# Fitting a nanobody to an arginine-rich helical surface

Arginine poses a double problem for a binder: its charged tip needs water or polar partners, while its long stem offers a surface for packing. This site on 2-oxo-4-hydroxy-4-carboxy-5-ureidoimidazoline decarboxylase sets several arginines among acidic and hydrophobic residues, mostly on helices.

Target sequence: MTTVEDALEGTTPLAQKVRAGGPYGSTEALVAQMRAVLPELTEEEKVQTLNAHPRIGEDPRRLSTRSLREQGGDTLPELERLNADYEQRFGFRFVVFVNRRPKSEIVEVLRRRLGRSRAEEIDEGLQAIVDIAEDRLRS

Starting nanobody: QVQLQESGGGLVQAGGSLRLSCAASGSISSRNYWTWYRQAPGKQREWVATMNGDGKKAYASSVEGRFTLSRDNAKNTVYLQMNSLKPEDTAVYYCNLEQNLTSYWGQGTQVTVSS

Predicted complex (target, then binder):
Amino acid sequence: MTTVEDALEGTTPLAQKVRAGGPYGSTEALVAQMRAVLPELTEEEKVQTLNAHPRIGEDPRRLSTRSLREQGGDTLPELERLNADYEQRFGFRFVVFVNRRPKSEIVEVLRRRLGRSRAEEIDEGLQAIVDIAEDRLRS
Amino acid sequence: QVQLQESGGGLVQAGGSLRLSCAASGSISSRNYWTWYRQAPGKQREWVATMNGDGKKAYASSVEGRFTLSRDNAKNTVYLQMNSLKPEDTAVYYCNLEQNLTSYWGQGTQVTVSS
């Protein structure tokens, strides 16, 4: 059985607030509470939550270095460069719910998101964390 | 409210240099993020460089080593020194200030690098 902490990458500020509001009668109720709690986090708590997430290519359930290399000769180096730029720009990890999308599409997502505001990226990353958690809880 | 004005753009030969300025009017908080973006015709807006309120600087890998941020707090102005310019640096450069989760944009300044 996947715990709240397992779904949310450990004992993060998000996981703590969600656990405090339990127990929950269904996965749907748990996920709804995850989304409802996001605005209650401070900026520092949001960033800490984002930084607990594995980097893209480090999570075997999303993308692997081998899979990226097999899909295109230069996709992995470009993804690595853009991810490094993202972390330098924002001070937190890039989080995206891949949902079976092609790796070349993820490169374009990352390129686009590098051009967005810090506030937009905090929100986008937190929504992605919840999407990933929902997927984990249903599998 | 904050208003931003970019300046310093122009036409330059490859290998040349330009210095862009972004001057802010209004109240600037201590927790702020100054960002330069650029956008070439038909392309997505691209992050170039960011400076936070404590002076930490970050650069896109495409410009690192060639572009340098600096700040004059007395004038509420951030500068982007652009050296070793290449034709692919041609774009409209936009200044952005983010503070209190609110984003302020300048109108942009054109930089054109001819070969």

All structures here are computed, and every shift in binding is a prediction, not a measurement. Residues are numbered sequentially along each chain, without an antibody numbering scheme.

At the start, the binder's framework does much of the work: its Tyr37 hydrogen-bonds to target Arg89, and its Trp47 lies against target Asp85, Gln88, Arg89 and Leu114. Every swap is in the binder, and each variant is built on and compared with the baseline, the best design so far.

## The CDR loops near target Arg118 and Ala119

What do Tyr33Ile, Asn52Phe and Leu101Tyr do together, when Tyr33 in CDR1 rests on target Arg118, Asn52 in CDR2 has no steady partner, and Leu101 in CDR3 touches target Ala119?

Prediction: The variant ranks worse. It has no reliable placement on the target, so contacts cannot show which swap is responsible.

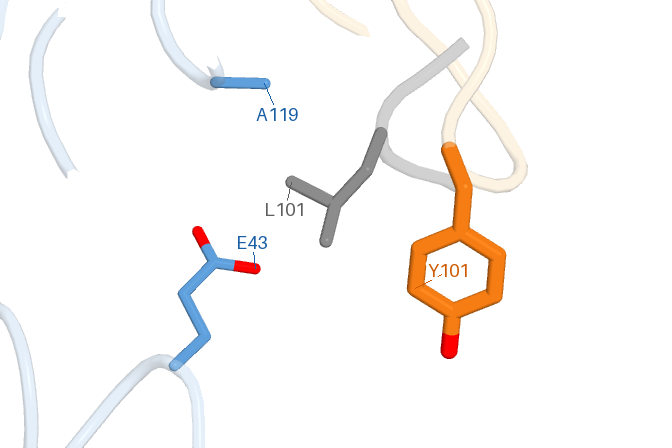
Leu101Tyr is overlaid on the baseline pose near target Glu43 and Ala119, with the old side chain gray, the new one orange and target residues blue. Each close-up shows one of several predicted models, with close polar atoms joined by dashes; a bond that most other predictions lack is treated as absent in the text.

What about Leu101Tyr alone, replacing the leucine against target Ala119?

Prediction: This is a poorer predicted binder, with an uncertain pose. A bulky, rigid phenol may fit less easily here than leucine.

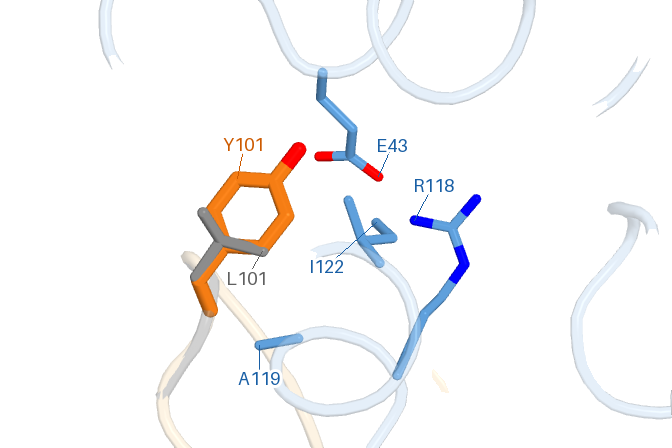
Leu101Tyr is laid onto the baseline pose beside target Glu43, Arg118, Ala119 and Ile122.

What follows from Glu98Asp in CDR3, where glutamate lies against target Arg118 and hydrogen-bonds to the backbone of Arg118 and Ala119?

Prediction: The swap is predicted to improve binding greatly, and this variant becomes the baseline. Asp98 stays against target Arg118 and trades the backbone bonds for a salt bridge with target Arg89. Binder Thr35 and Thr50 now meet that same Arg89, and binder Tyr37 gains a hydrogen bond to the backbone of target Leu114, although binder Ser61 loses its backbone bond to target Asp85. Removing a methylene keeps the charge but shortens its reach, which probably lets the surrounding face settle around Arg89.

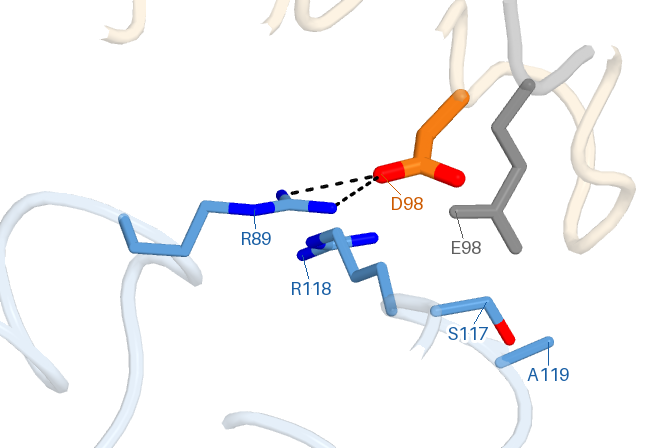
Glu98Asp is shown with target Arg89, Ser117, Arg118 and Ala119.

## CDR2 near target Gln88 and CDR3 near target Glu43

How do Asn52Phe, Ala58Asn and Leu101Tyr fare, given that Asn52 lacks a steady contact, Ala58 in CDR2 touches target Gln88, and Leu101 now rests on target Glu43?

Prediction: Together they rank far worse. No dependable pose emerges, and the effects of the swaps cannot be separated.

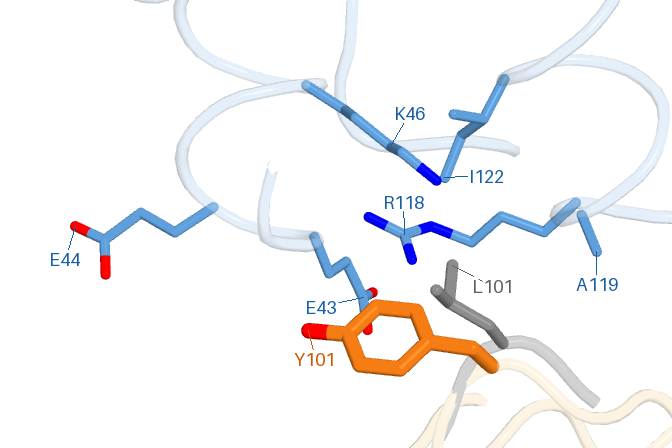
Leu101Tyr is superimposed on the baseline pose near target Glu43, Lys46, Arg118 and Ile122.

With Asp98 in place, what does Leu101Tyr alone do at the contact with target Glu43?

Prediction: It is predicted to be very harmful, leaving the pose unresolved. Tyrosine fares poorly with either acid at binder position 98, which suggests a problem with the ring's own fit.

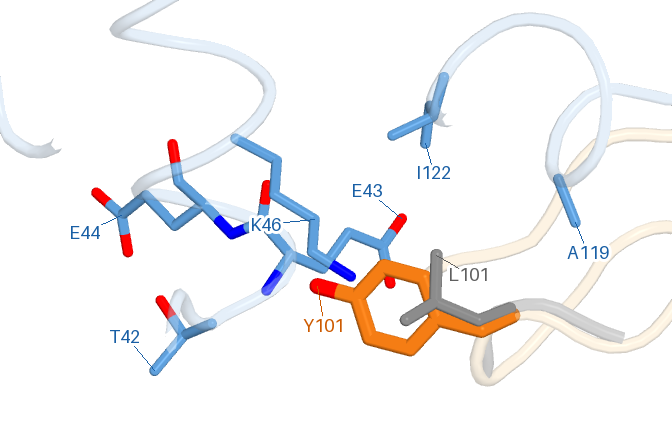
Leu101Tyr is overlaid on the baseline pose among target Thr42, Glu43, Glu44 and Lys46.

What happens with Ala58Met, Asp98Glu and Asn100Gly, where Ala58 touches target Gln88, Asp98 pairs with target Arg89, and Asn100 in CDR3 only grazes target Glu43?

Prediction: The variant is far inferior by the score and cannot be placed with confidence. Lengthening the acid plausibly disrupts the salt bridge, though methionine's bulk or glycine's flexibility could contribute.

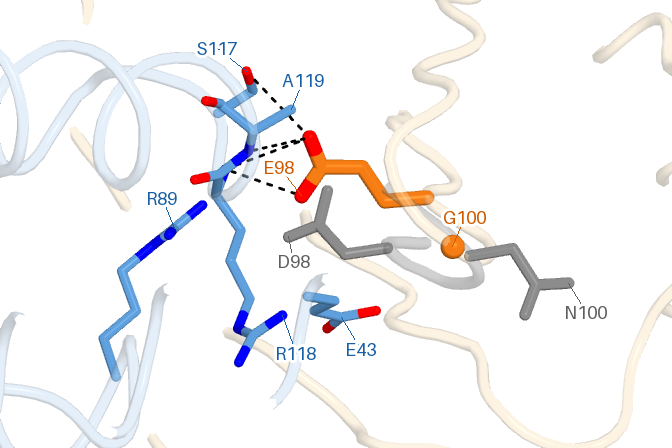
Asp98Glu and Asn100Gly appear with target Glu43, Arg89 and Arg118.

## The loops around target Arg89 and Arg118

What does Tyr33Ile do by itself, removing the ring that lies on target Arg118?

Prediction: It ranks far worse. The pose shifts and Ile33 has no steady partner. Binder Tyr37 and Thr50 lose their packing against target Arg89, and Tyr37 loses its bond to the backbone of target Leu114. In this baseline, the ring seems to help hold the nanobody's orientation.

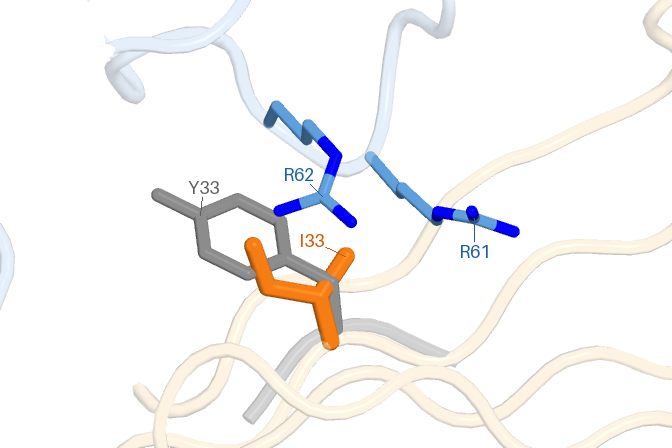
Tyr33Ile is shown near target Arg61 and Arg62, with the old binder laid onto the new pose.

How about Lys56Asn, Ala58Asn and Leu101Arg, when Lys56 in CDR2 has no regular partner, Ala58 meets target Gln88, and Leu101 meets target Glu43?

Prediction: The set is predicted to impair binding severely, and it yields no trustworthy pose. An arginine near target Lys46 might be repelled, but this variant does not isolate that effect.

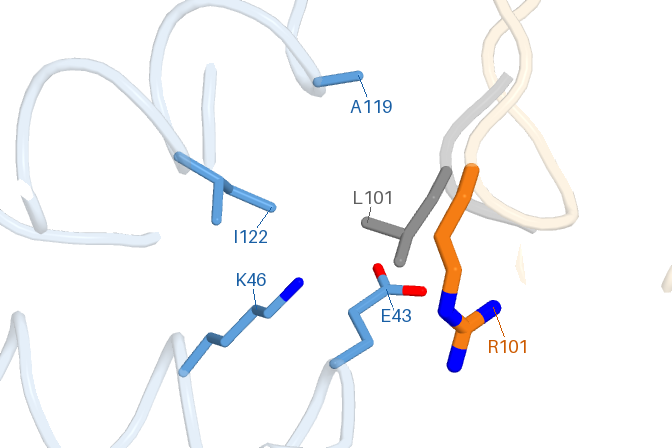
Leu101Arg is laid onto the baseline pose beside target Glu43, Lys46, Ala119 and Ile122.

What comes of Asp54Asn, Ala58Met and Asp98Glu, where Asp54 in CDR2 makes no lasting contact, Ala58 touches target Gln88, and Asp98 bridges to target Arg89?

Prediction: This is a much poorer predicted binder, without a settled pose. It shares Ala58Met and Asp98Glu with an earlier variant, and suspicion falls on the longer acid, which has been compared with aspartate in isolation.

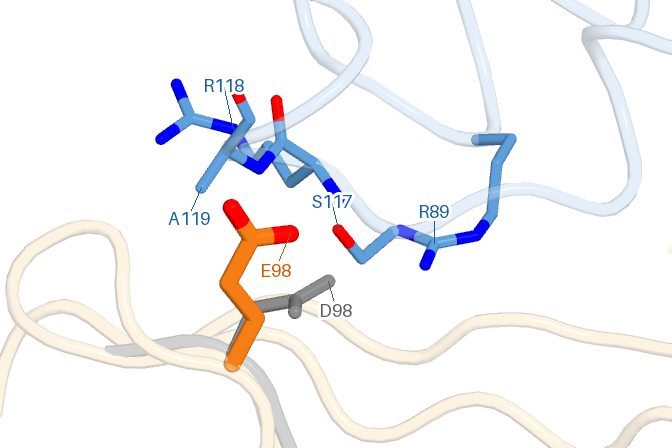
Asp98Glu is overlaid on the baseline pose with target Arg89, Ser117, Arg118 and Ala119.

What do Tyr33Phe, Lys56Gly and Asp98Asn do, given that Tyr33 and Asp98 both touch target Arg118, Asp98 pairs with target Arg89, and Lys56 has no steady contact?

Prediction: They rank far worse, and the placement is uncertain. Asparagine has aspartate's size but no charge for a salt bridge. That is a likely cost, although the missing hydroxyl and the added glycine may also matter.

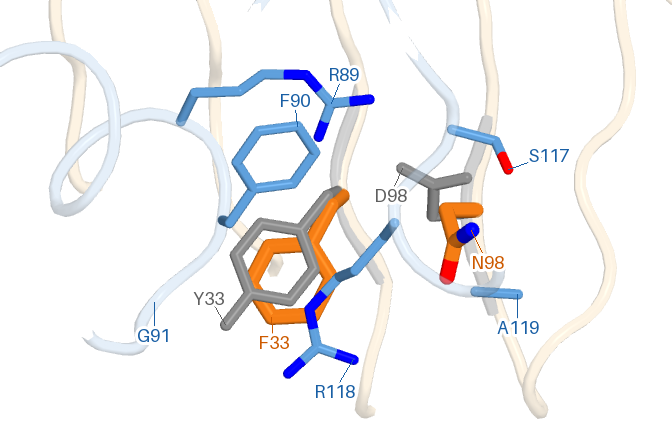
Asp98Asn and Tyr33Phe are laid onto the baseline pose near target Arg89, Phe90, Gly91 and Arg118.

## The flanks, from target Gln88 to target Glu43

What if Asn52Phe comes alone, at a position with no stable target contact?

Prediction: The swap is predicted to be very harmful, and no reliable pose is found. The old contacts do not explain this, but the ring may be hard to accommodate among its present neighbours.

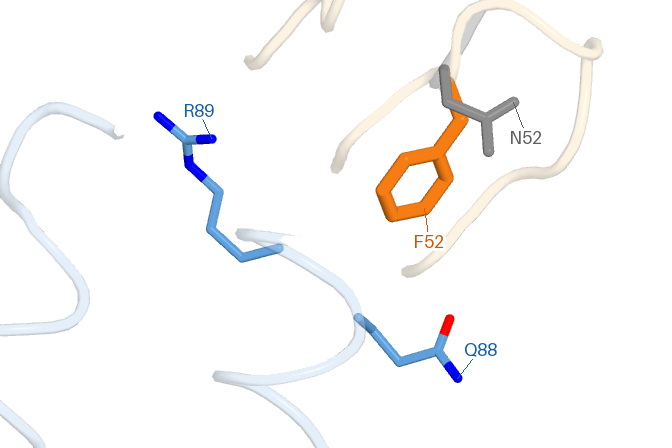
Asn52Phe is superimposed on the baseline pose beside target Gln88 and Arg89.

How does Leu101Phe fare, putting a ring without a hydroxyl where leucine meets target Glu43?

Prediction: By the score it is far inferior. Phe101 still touches target Glu43, so the contacts offer no explanation. Taken with tyrosine, the result suggests that an aromatic shape suits this spot poorly.

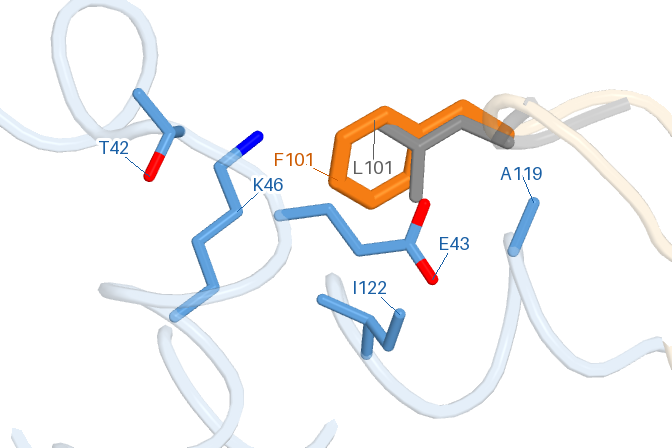
Leu101Phe is shown among target Thr42, Glu43, Lys46, Ala119 and Ile122.

What results from Tyr33Ser, Thr50Val and Lys56Glu, when Tyr33 lies on target Arg118, Thr50 in CDR2 lies on target Arg89, and Lys56 has no steady partner?

Prediction: The variant ranks far worse. Ser33 only brushes target Arg89 and Arg118, Val50 keeps the packing on Arg89, and Glu56 finds no partner. Binder Tyr37 loses its bond to the backbone of target Leu114. Serine may be too small to replace the ring, though the other swaps could share the blame.

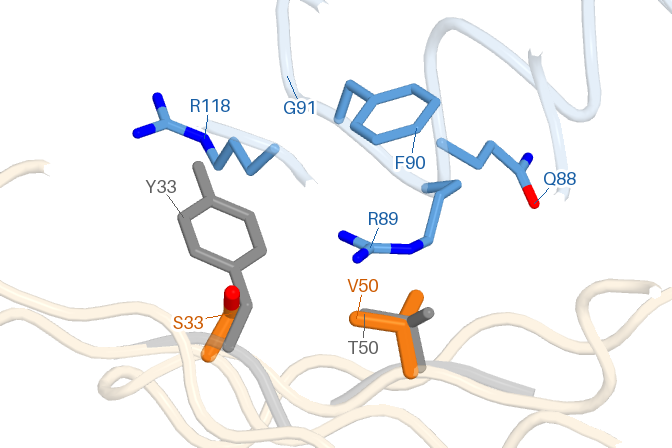
Tyr33Ser and Thr50Val appear with target Gln88, Arg89, Phe90, Gly91 and Arg118.

What does Ala58Val do where alanine's methyl group touches target Gln88?

Prediction: It is predicted to impair binding. Val58 keeps that contact, but binder Tyr37 and Thr50 no longer pack against target Arg89, and the bond from Tyr37 to the backbone of target Leu114 is lost. The branched side chain may nudge this face out of register.

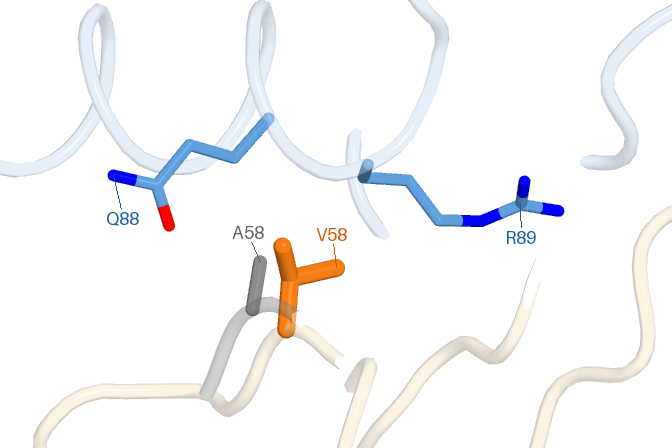
Ala58Val is shown beside target Gln88 and Arg89.

How do Tyr33Ile, Asn52Phe and Ala58Asn combine, where Tyr33 rests on target Arg118, Asn52 has no regular contact, and Ala58 touches target Gln88?

Prediction: The variant ranks better, and all three swaps join Asp98 in the baseline. Ile33 lies against target Arg118, Phe52 reaches target Phe90 and Gly91, and Asn58 both touches target Gln88 and hydrogen-bonds to its backbone. Binder Trp47 also gains packing on that glutamine.

Tyr33Ile and Asn52Phe each rank far worse alone, so the swaps appear to depend on one another. Perhaps the smaller residue at 33 makes room for the ring at 52 while Asn58 steadies the pose. No single swap can take the credit.

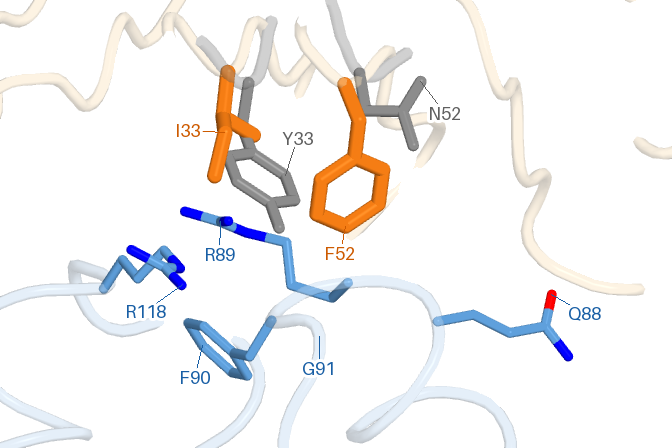
Tyr33Ile and Asn52Phe appear with target Gln88, Arg89, Phe90, Gly91 and Arg118.

What happens with Phe52Asn, Asn58Ala and Asp98Glu, when Phe52 covers target Phe90 and Gly91, Asn58 bonds to target Gln88, and Asp98 engages target Arg89 and Arg118?

Prediction: The result is a far poorer predicted binder. Asn52 has no steady contact, Ala58 keeps only the packing on target Gln88, and Glu98 rests on target Ser117 without a salt bridge. Binder Thr35 lets go of target Arg89, and binder Tyr37 of the target Leu114 backbone. Binder Ser61 regains its backbone bond to target Asp85, apparently too little to offset these losses.

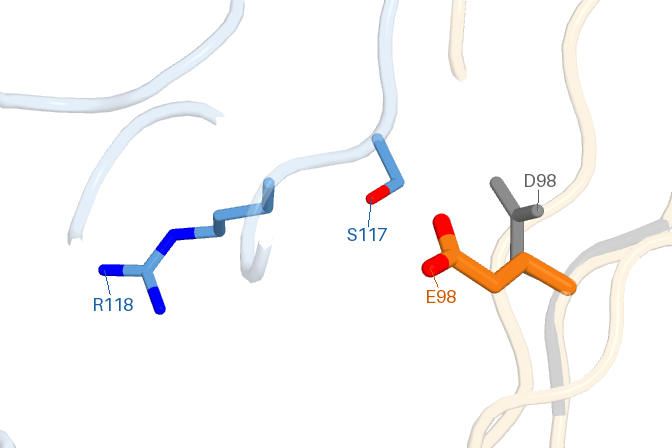
Asp98Glu is shown near target Ser117 and Arg118, with the old binder laid onto the new pose.

What does Leu101Arg do alone, replacing the leucine against target Glu43?

Prediction: It ranks far worse. Although arginine could in principle pair with glutamate, Arg101 is modelled close to target Lys46, and repulsion between like charges is a probable cause.

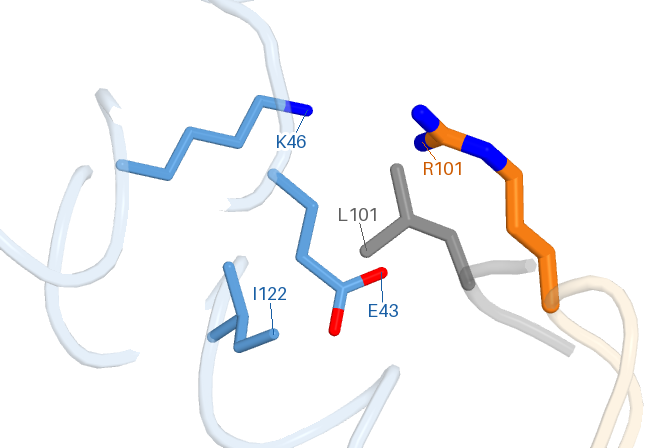
Leu101Arg is shown with target Glu43, Lys46 and Ile122.

## The whole interface

The best design overall carries Tyr33Ile, Asn52Phe, Ala58Asn and Glu98Asp. It ranks far better than the start, and its interface is predicted with confidence.

Final nanobody: QVQLQESGGGLVQAGGSLRLSCAASGSISSRNIWTWYRQAPGKQREWVATMFGDGKKNYASSVEGRFTLSRDNAKNTVYLQMNSLKPEDTAVYYCNLDQNLTSYWGQGTQVTVSS

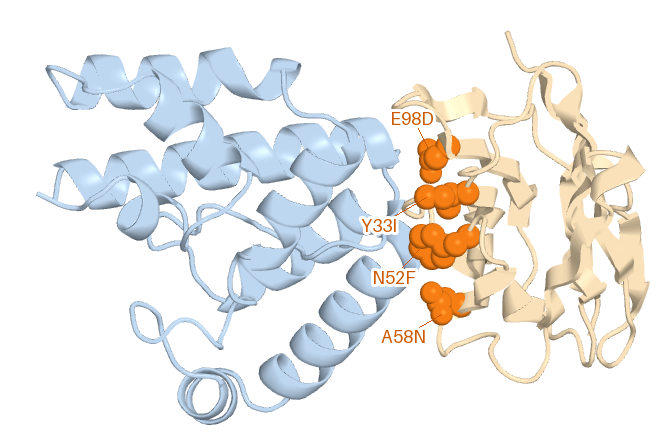
The final complex shows the target in pale blue and the binder in pale orange, with side chains that differ from the start as orange spheres.

The predictions favor a binder that surrounds target Arg89 with polar partners. A short acid at binder position 98 supplies the salt bridge, while the binder's Thr35, Tyr37 and Asn96 supply hydrogen bonds. Its framework aromatics, Tyr37 and Trp47, provide packing, and Tyr37 also bonds to the backbone of target Leu114 and Arg116.

Around this core, the predictions favor binder Ile33, Phe52 and Asn58 as a set: an aliphatic group on target Arg118, a ring on target Phe90 and Gly91, and a small amide at the backbone of target Gln88. At binder position 101, leucine outranks every replacement tried.

They disfavor aromatic rings or arginine at 101, valine at 58, glutamate at 98 and probably a neutral amide there too. They also disfavor introducing Ile33 or Phe52 alone, so these positions are best judged together with their neighbours.